The target is a calponin-homology (CH) domain-containing protein from a bilaterian animal, possibly just one domain of it. Its site is a mostly helical surface, with hydrophobic side chains bordered by lysines and arginines.

Target sequence: SLAAMERRQAERRKELMRAQTMPKSSMQAPLEILILFPNANSIKQMLLDWCRAKTRSYEHVDIHNFSSSWSNGMAFCALVHHFFPEAFDYSSLNPSERRHNFDLAFSTAERMVDCPQLLDVDDMVKMREPDWKCVYTYLQEFYRGLVTKGLVKTRGNS

Starting 82-residue minibinder: MSEEEREQIRDVVERILDRGMELQHAGAPDGAQFLGASVEHYIQPSDPTEEQLEYFKEVAEYLEENSLEEDAEKLLRAVASQ

Folding the sequences together gives this model.
Amino acid sequence: SLAAMERRQAERRKELMRAQTMPKSSMQAPLEILILFPNANSIKQMLLDWCRAKTRSYEHVDIHNFSSSWSNGMAFCALVHHFFPEAFDYSSLNPSERRHNFDLAFSTAERMVDCPQLLDVDDMVKMREPDWKCVYTYLQEFYRGLVTKGLVKTRGNS
Amino acid sequence: MSEEEREQIRDVVERILDRGMELQHAGAPDGAQFLGASVEHYIQPSDPTEEQLEYFKEVAEYLEENSLEEDAEKLLRAVASQ
Repeated sequence: SLAAMERRQAERRKELMRAQTMPKSSMQAPLEILILFPNANSIKQMLLDWCRAKTRSYEHVDIHNFSSSWSNGMAFCALVHHFFPEAFDYSSLNPSERRHNFDLAFSTAERMVDCPQLLDVDDMVKMREPDWKCVYTYLQEFYRGLVTKGLVKTRGNS
Repeated sequence: MSEEEREQIRDVVERILDRGMELQHAGAPDGAQFLGASVEHYIQPSDPTEEQLEYFKEVAEYLEENSLEEDAEKLLRAVASQ
């Protein structure tokens, strides 16, 4: 019953993992992962989890989406500061100073990795919550800047 | 599980996510990005079930096959301690 069902799932998982051991270009994510953890297969979710991982030690940051989690600018500051800790003093920032936080993060990212300021500070301050597509696009550009500057690994050494 | 072990698992998850981002940027999706999200659930306050522990052993095999041997060892050490 329960034990038999668990064995069947375990055997199915092993078969799917074996089918996925041969690296082929354009191979899809393992179906076993999708069955066990249905939210794991999202390309957007991976970027979100990456941002959360890079900012896990930062105060005033609780990243769980591409909209409200970014509305006070602290998440942008934390992410930028993770890669450039000498660029500004994070501990002095105030979550209520939204305009300052956005301006600091975007100008620092532009200066350090040539990330274009795709998000207009005036628009961000006027909006209660930013448009998730705009935030997502900006974060992809920030990551691209990190790659171009050699600040993230391209080959997975160590 | 100790806080040190939780931190080691978080480091492994971060490395898997870095690898996934690298491959996504190159246009080659990788199952490691999905495995990283799965391991993240393990670091919640509750202890993992026996089924979850067996799954993490298979994640470690996947990490070894993808040249992340030190990360696989860290995961297995955390799993073995609990």

At the start, the binder's first helix runs across target Met46, Trp50 and Tyr143, reaching Lys54 and Arg56 at one end and the loop around Thr154 at the other. All structures and binding changes here are computed predictions, not measurements. Each step makes substitutions in the best binder so far, called the baseline.

## Step 1: E14Y/L17F

E14Y/L17F is predicted to weaken binding sharply. In the binder's first helix, Glu14 forms salt bridges with target Lys54 and Arg56, while Leu17 rests against target Asp49 and Trp50. The variant cannot be placed reliably, so lost charge pairing and crowding by two aromatic rings are only possible explanations.

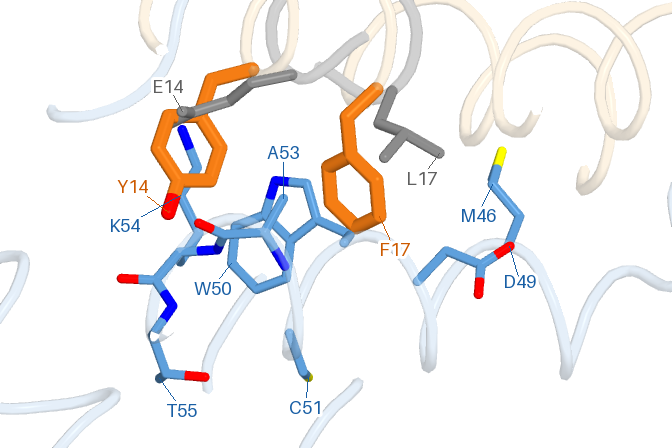
E14Y/L17F overlaid on the baseline pose near target Asp49, Trp50 and Lys54, with old side chains gray, new ones orange and target residues blue. Each close-up shows one of several predicted models, with close polar atoms joined by dashes; a bond that most other predictions lack is treated as absent in the text.

## Step 2: E22L/H25I/F34L

The predicted effect of E22L/H25I/F34L is strongly negative. Binder Glu22 hydrogen-bonds to the backbone of target Arg155 and Gly156, binder His25 meets target Tyr143 and Val147, and Phe34 in the binder's second helix touches target Ile33. No dependable pose emerges, though a leucine side chain could not replace those hydrogen bonds.

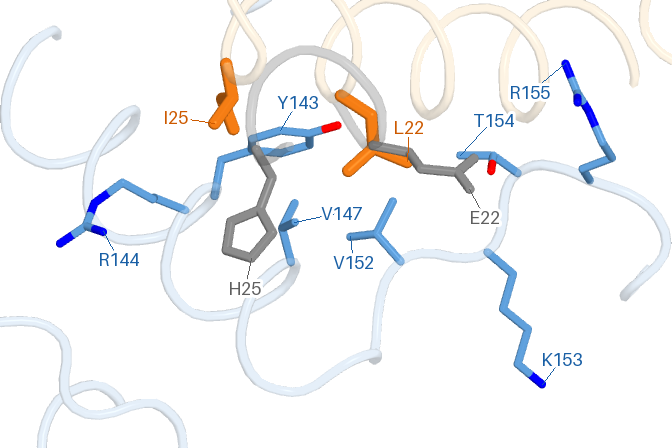
E22L/H25I beside target Tyr143, Val147, Thr154 and Arg155.

## Step 3: M21W/Y55M

M21W/Y55M is predicted to diminish binding greatly. Binder Met21 nestles among target Met46, Leu47, Trp50 and Tyr143, while Tyr55 in the binder's third helix leans on target Phe37. Rigid tryptophan may be too large for a space that suits flexible methionine, but the new contacts are uncertain.

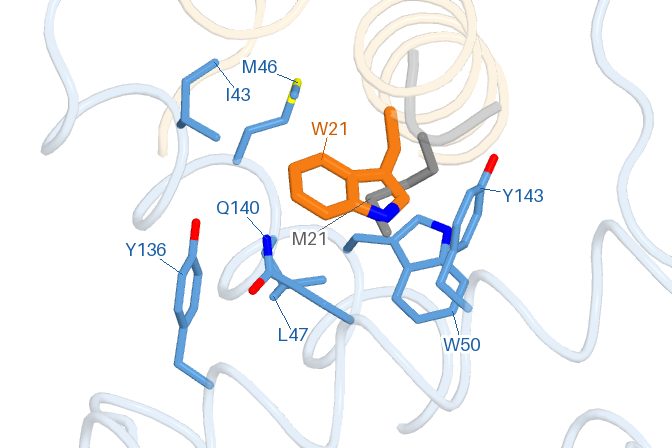
M21W among target Met46, Leu47, Trp50 and Tyr143.

## Step 4: E14Y/Q24F/A37Y

For E14Y/Q24F/A37Y, the predicted effect is large and negative. The binder again gives up Glu14's charge, along with Gln24, which lies against target Ile43, and Ala37, which grazes target Ala40. With three new rings and no trustworthy pose, the cause stays open. The starting design remains the baseline.

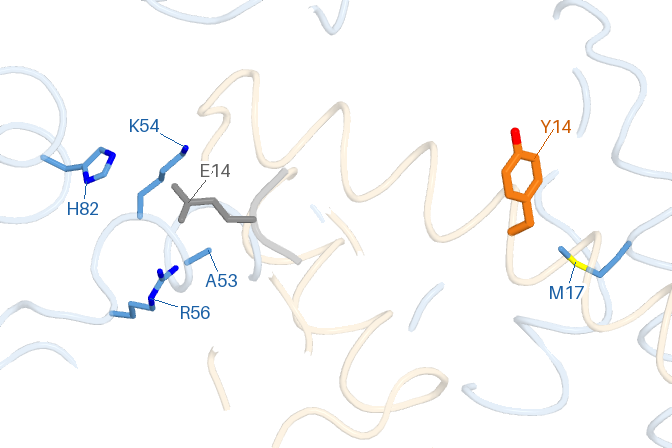
E14Y overlaid on the baseline pose near target Ala53, Lys54 and Arg56.

## Step 5: R19F

R19F is predicted to strengthen binding. Arg19 in the binder's first helix only brushes target Arg155, whereas phenylalanine settles against it. The binder shifts, bringing its His25, Ala26 and Ala28 against target Arg144, Leu16 and Gln20, respectively. A neutral ring plausibly makes a better neighbor for arginine than another positive charge does. This variant becomes the baseline.

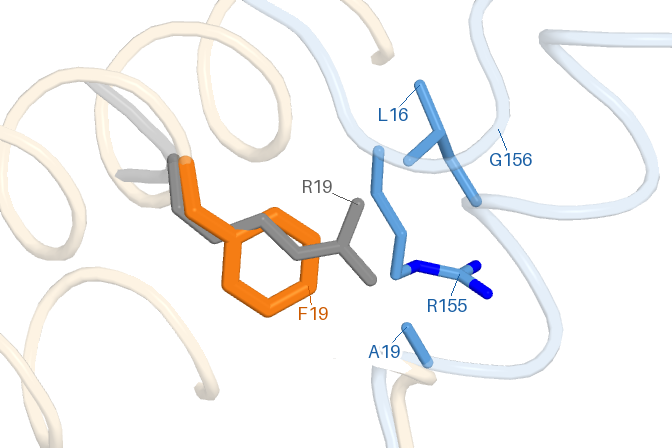
R19F beside target Leu16, Ala19 and Arg155.

## Step 6: E22M/Q24V/Y62E

E22M/Q24V/Y62E is predicted to weaken binding severely. In the baseline, binder Glu22 now pairs with target Arg12, binder Gln24 touches target Ile43 and Met46, and binder Tyr62 hydrogen-bonds to the backbone of target Ala19. Methionine cannot keep the salt bridge, which may contribute, but the variant's placement is unresolved.

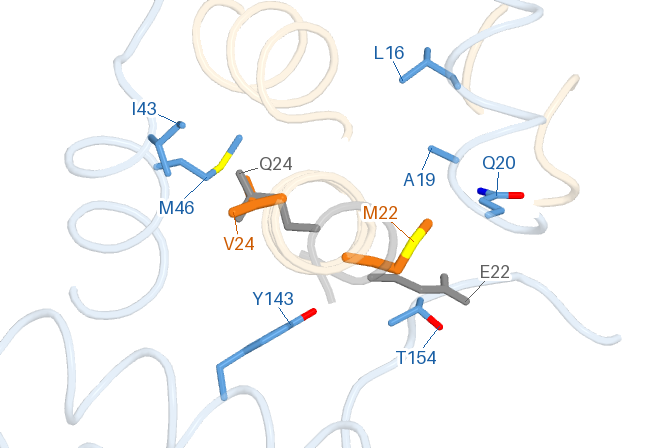
E22M/Q24V near target Leu16, Ile43, Met46 and Thr154.

## Step 7: Q33V/Y55Q

Q33V/Y55Q is predicted to boost binding. In the binder's second helix, Gln33 hydrogen-bonds to the backbone of target Asn41; valine instead touches target Asn39 and Ile43. Binder Tyr55 lies against target Met27, Ile33, Leu36 and Phe37, while its glutamine replacement has no lasting partner.

The pose shifts, and the three extra contacts from step 5 disappear. With so much contact lost, the gain has no clear structural explanation. Both substitutions carry forward.

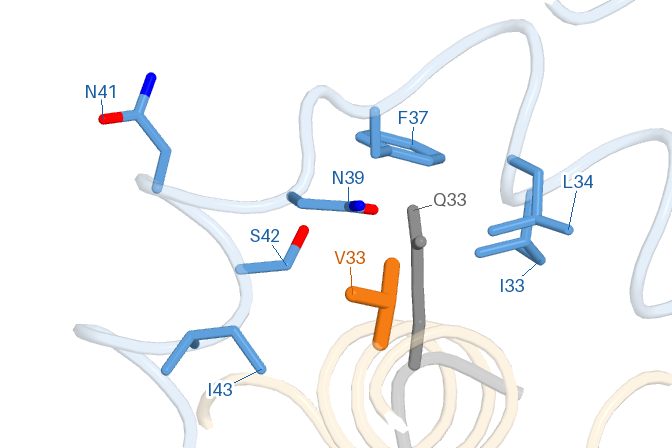
Q33V near target Asn39, Asn41 and Ile43.

## Step 8: I43K

I43K is predicted to leave binding essentially unchanged. The binder's Ile43, in a loop, rests on target Arg52 and Ala53. Lysine gains a salt bridge with target Asp49 but sits near the positive Arg52, and the shifted pose loses contacts with target Ile43 and Gln45. Gains and costs may cancel, and the baseline keeps isoleucine.

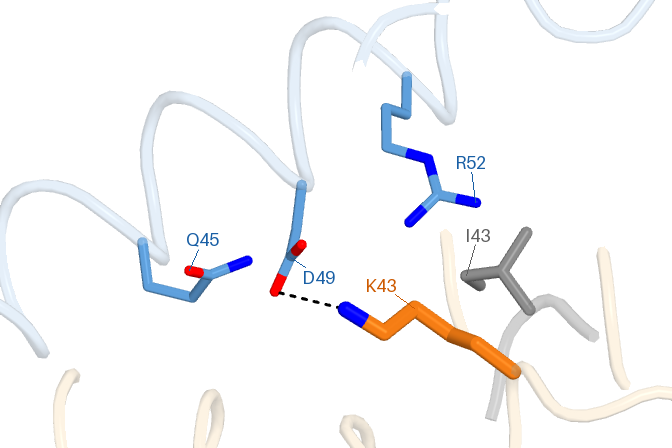
I43K near target Gln45, Asp49 and Arg52, with the old binder overlaid on the new pose.

## Step 9: R10Q/D11T/F34L

The predicted effect of R10Q/D11T/F34L is strongly negative. Binder Arg10 lies alongside target Arg56 and binder Asp11 forms a salt bridge with it, while binder Phe34 now has no consistent partner. The variant finds no convincing pose, perhaps because its hold on Arg56 loosens, though an effect on the binder's own fold is also possible.

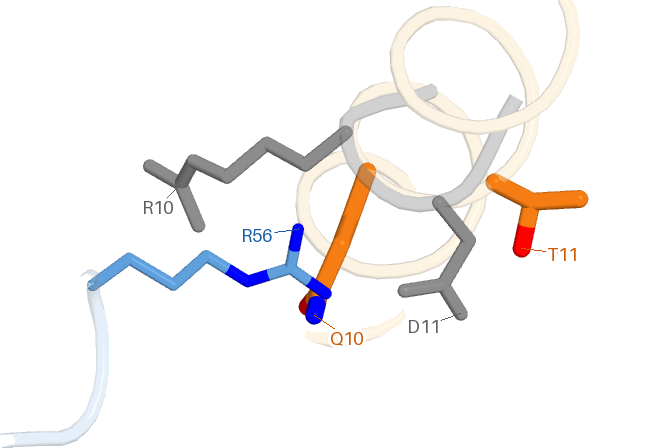
R10Q/D11T overlaid on the baseline pose beside target Arg56.

## Step 10: P29Y/V33Q/N66H

P29Y/V33Q/N66H is predicted to strengthen binding. At the start of the binder's second helix, Pro29 hardly reaches target Ile43, whereas tyrosine lies against it. Restoring binder Gln33 trades valine's contacts for a light touch on target Ser42. In the binder's third helix, Asn66's hydrogen bond to target Arg155 gives way to His66 resting on target Ala19.

As the pose adjusts, binder Phe19 reaches target Thr154, and binder Glu22 leaves target Arg155 for Leu16 and a salt bridge with Arg12. Tyrosine may take over valine's job of covering hydrophobic Ile43, but the credit belongs to the set, which enters the baseline.

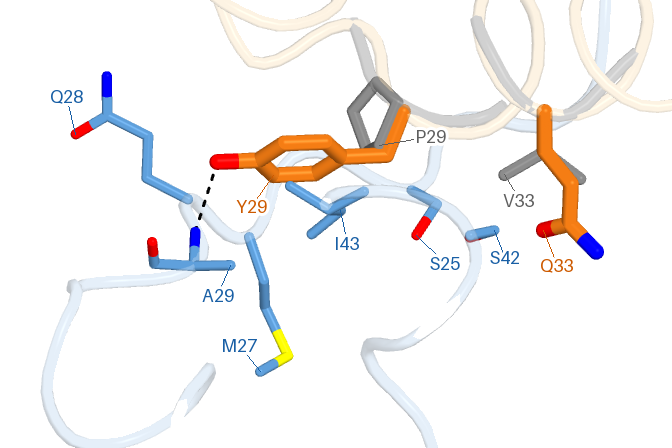
P29Y/V33Q near target Ser42 and Ile43, with the old binder overlaid on the new pose.

## Step 11: L17A

L17A is predicted to diminish binding sharply. Binder Leu17 spans target Asp49 and Trp50, while alanine reaches only Trp50. Binder Val39 picks up Asp49, and binder Glu22 loses its hydrogen bond to the backbone of target Thr154. This lone substitution suggests that leucine's hydrophobic bulk fills an important space beside the tryptophan.

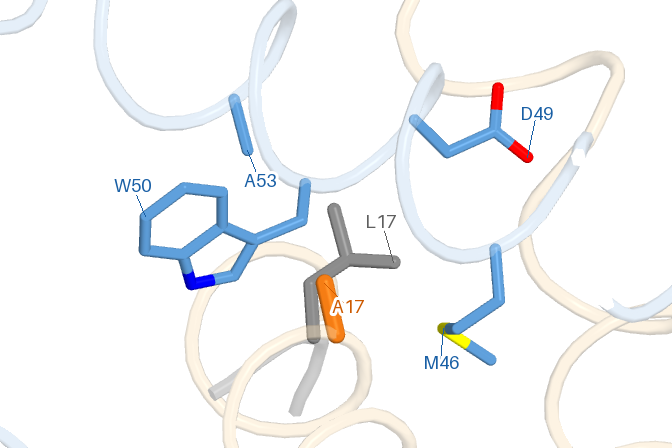
L17A beside target Met46, Asp49, Trp50 and Ala53.

## Step 12: R15I/Q44S/E65Y

R15I/Q44S/E65Y is predicted to weaken binding. Binder Arg15 hydrogen-bonds to the backbone of target Thr154, binder Gln44 skims target Arg52, and binder Glu65 has no stable target contact. None of the replacements engages the target steadily, and binder Glu22 also loses its bond to the Thr154 backbone. A looser grip on that loop may explain the decline.

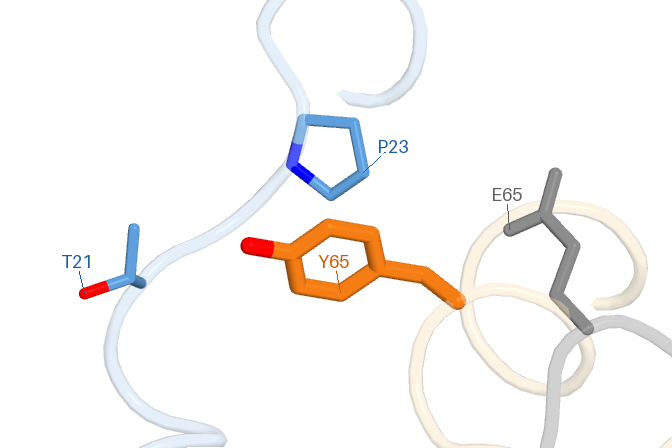
E65Y with target Thr21 and Pro23.

## Step 13: L17R/E40Y/Y62Q

For L17R/E40Y/Y62Q, the predicted effect is heavily negative. Binder Glu40 and Tyr62 make only glancing contact with target Asp49 and Met22, respectively. Suspicion therefore falls on placing a charge where binder Leu17 covers target Trp50, although the substitutions are not separated and the modelled complex is unreliable.

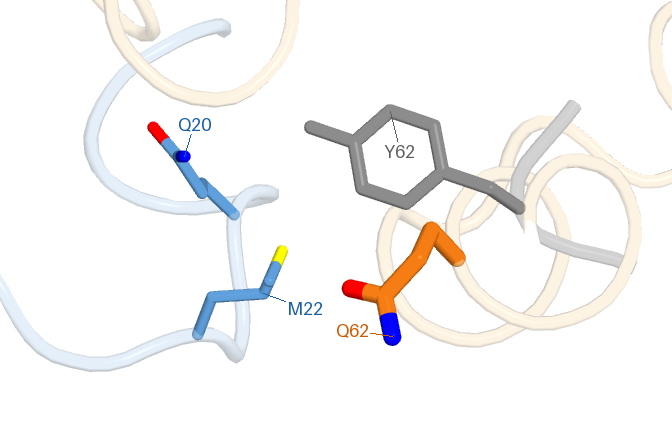
Y62Q overlaid on the baseline pose near target Gln20 and Met22.

## Step 14: I43K/Q55Y

I43K/Q55Y is predicted to diminish binding. Binder Ile43 now touches target Asp49 and Arg52, and lysine again pairs with the first while approaching the like charge of the second. Binder Tyr55 regains target Phe37. Since I43K alone is neutral on an earlier baseline, tyrosine may be the liability despite its added contact.

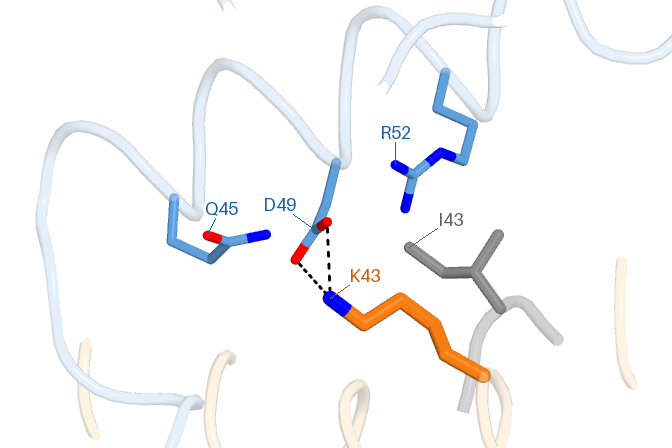
I43K beside target Asp49 and Arg52, with the old binder superimposed on the new pose.

## Step 15: Q55Y/H66N

The predicted effect of Q55Y/H66N is negative. Binder Tyr55 again meets target Phe37, while binder Asn66 exchanges histidine's contact with target Ala19 for a faint one with Arg155. The binder's first helix also loses contacts with target Thr154 and Leu16. Those losses may outweigh anything tyrosine adds, and the baseline stands.

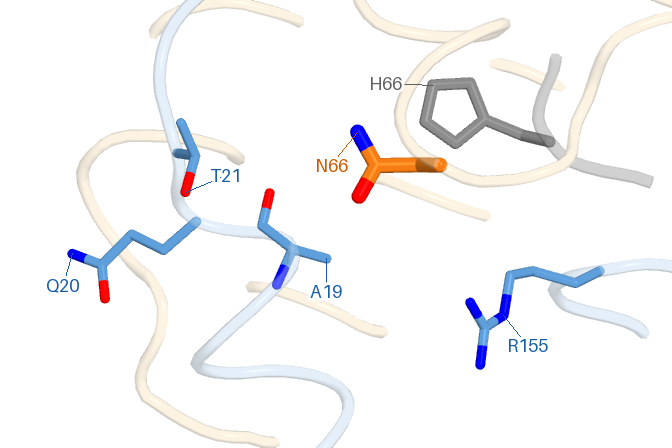
H66N near target Ala19, Gln20 and Arg155.

## Step 16: R10Y/E22L/D30K

R10Y/E22L/D30K is predicted to weaken binding greatly. Binder Tyr10 stays against target Arg56, but the pose shifts and binder Asp11 loses its salt bridge there. Binder Leu22 keeps a backbone hydrogen bond to target Tyr143, yet lacks glutamate's salt bridge to target Arg12 and hydrogen bonds to Thr154. Binder Lys30 drops aspartate's marginal contact with target Gln20. Losing polar anchors at both ends of the first helix is a likely cause.

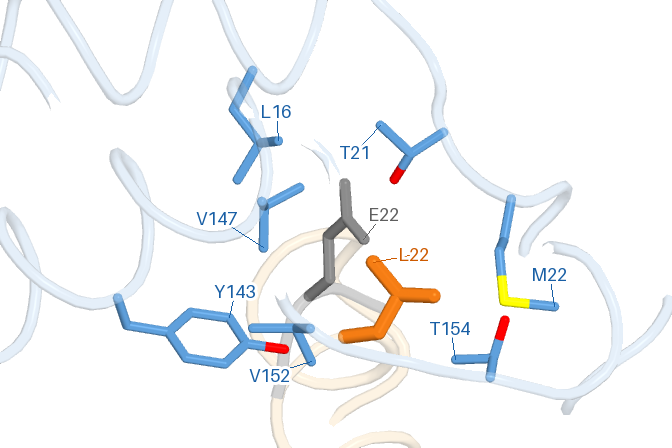
E22L among target Leu16, Tyr143, Val147 and Thr154.

## Step 17: M21V/E40K

M21V/E40K is predicted to diminish binding severely. Binder Met21 still fills the hydrophobic patch around target Trp50, while Glu40, in a binder loop, scarcely meets target Asp49. Valine may be too short for the patch and is less favorable in a helix, but without a credible pose or separate variants, the charge reversal cannot be excluded.

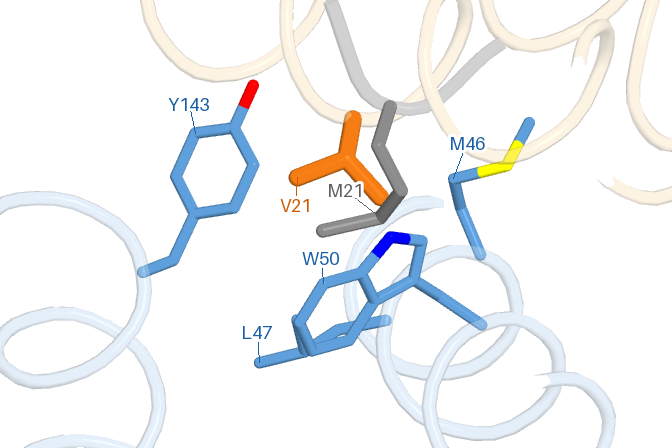
M21V among target Met46, Leu47, Trp50 and Tyr143.

## What this target wants

The best design is the step 10 variant, which differs from the start by R19F/P29Y/Y55Q/N66H. It is predicted to bind much more strongly than the start, with a confidently modelled interface.

Final sequence: MSEEEREQIRDVVERILDFGMELQHAGAYDGAQFLGASVEHYIQPSDPTEEQLEQFKEVAEYLEEHSLEEDAEKLLRAVASQ

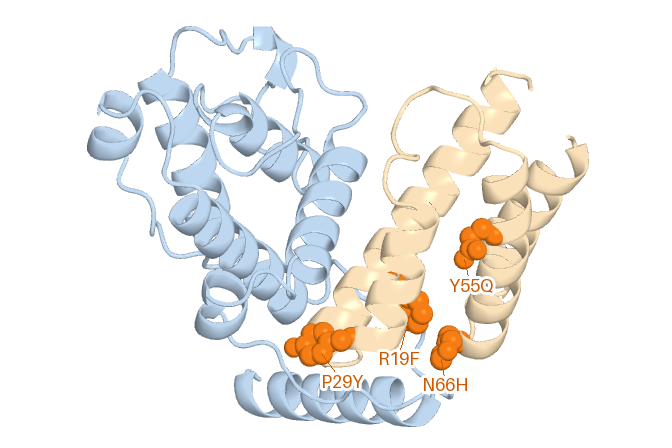
The whole final complex, with the target pale blue, the binder pale orange and side chains that differ from the start as orange spheres.

The predictions favor a first helix with a hydrophobic center: binder Leu17 against target Trp50, and binder Met21 among target Met46, Leu47, Trp50 and Tyr143, with binder Gln24 and His25 alongside. They also favor phenylalanine over arginine at binder position 19. The evidence is most direct for Leu17 and Phe19, each tested by a single substitution.

Around that center, the favored designs keep acidic side chains facing the target's basic rim. Binder Glu7, Asp11, Glu14 and Asp18 pair with target Lys54 or Arg56, and binder Glu22 links target Arg12 to Thr154, whose backbone binder Arg15 also holds. Farther out, binder Tyr29, Gln55 and His66 are favored, though only as parts of combined changes.

The predictions argue against shrinking binder Leu17 and, less directly, against bulky rings at positions 17 or 21, a charge at 17, a short side chain at 21, or neutralizing Asp11, Glu14 or Glu22. Extra contact at the edge, such as a salt bridge beside a like charge, is no guarantee of stronger predicted binding.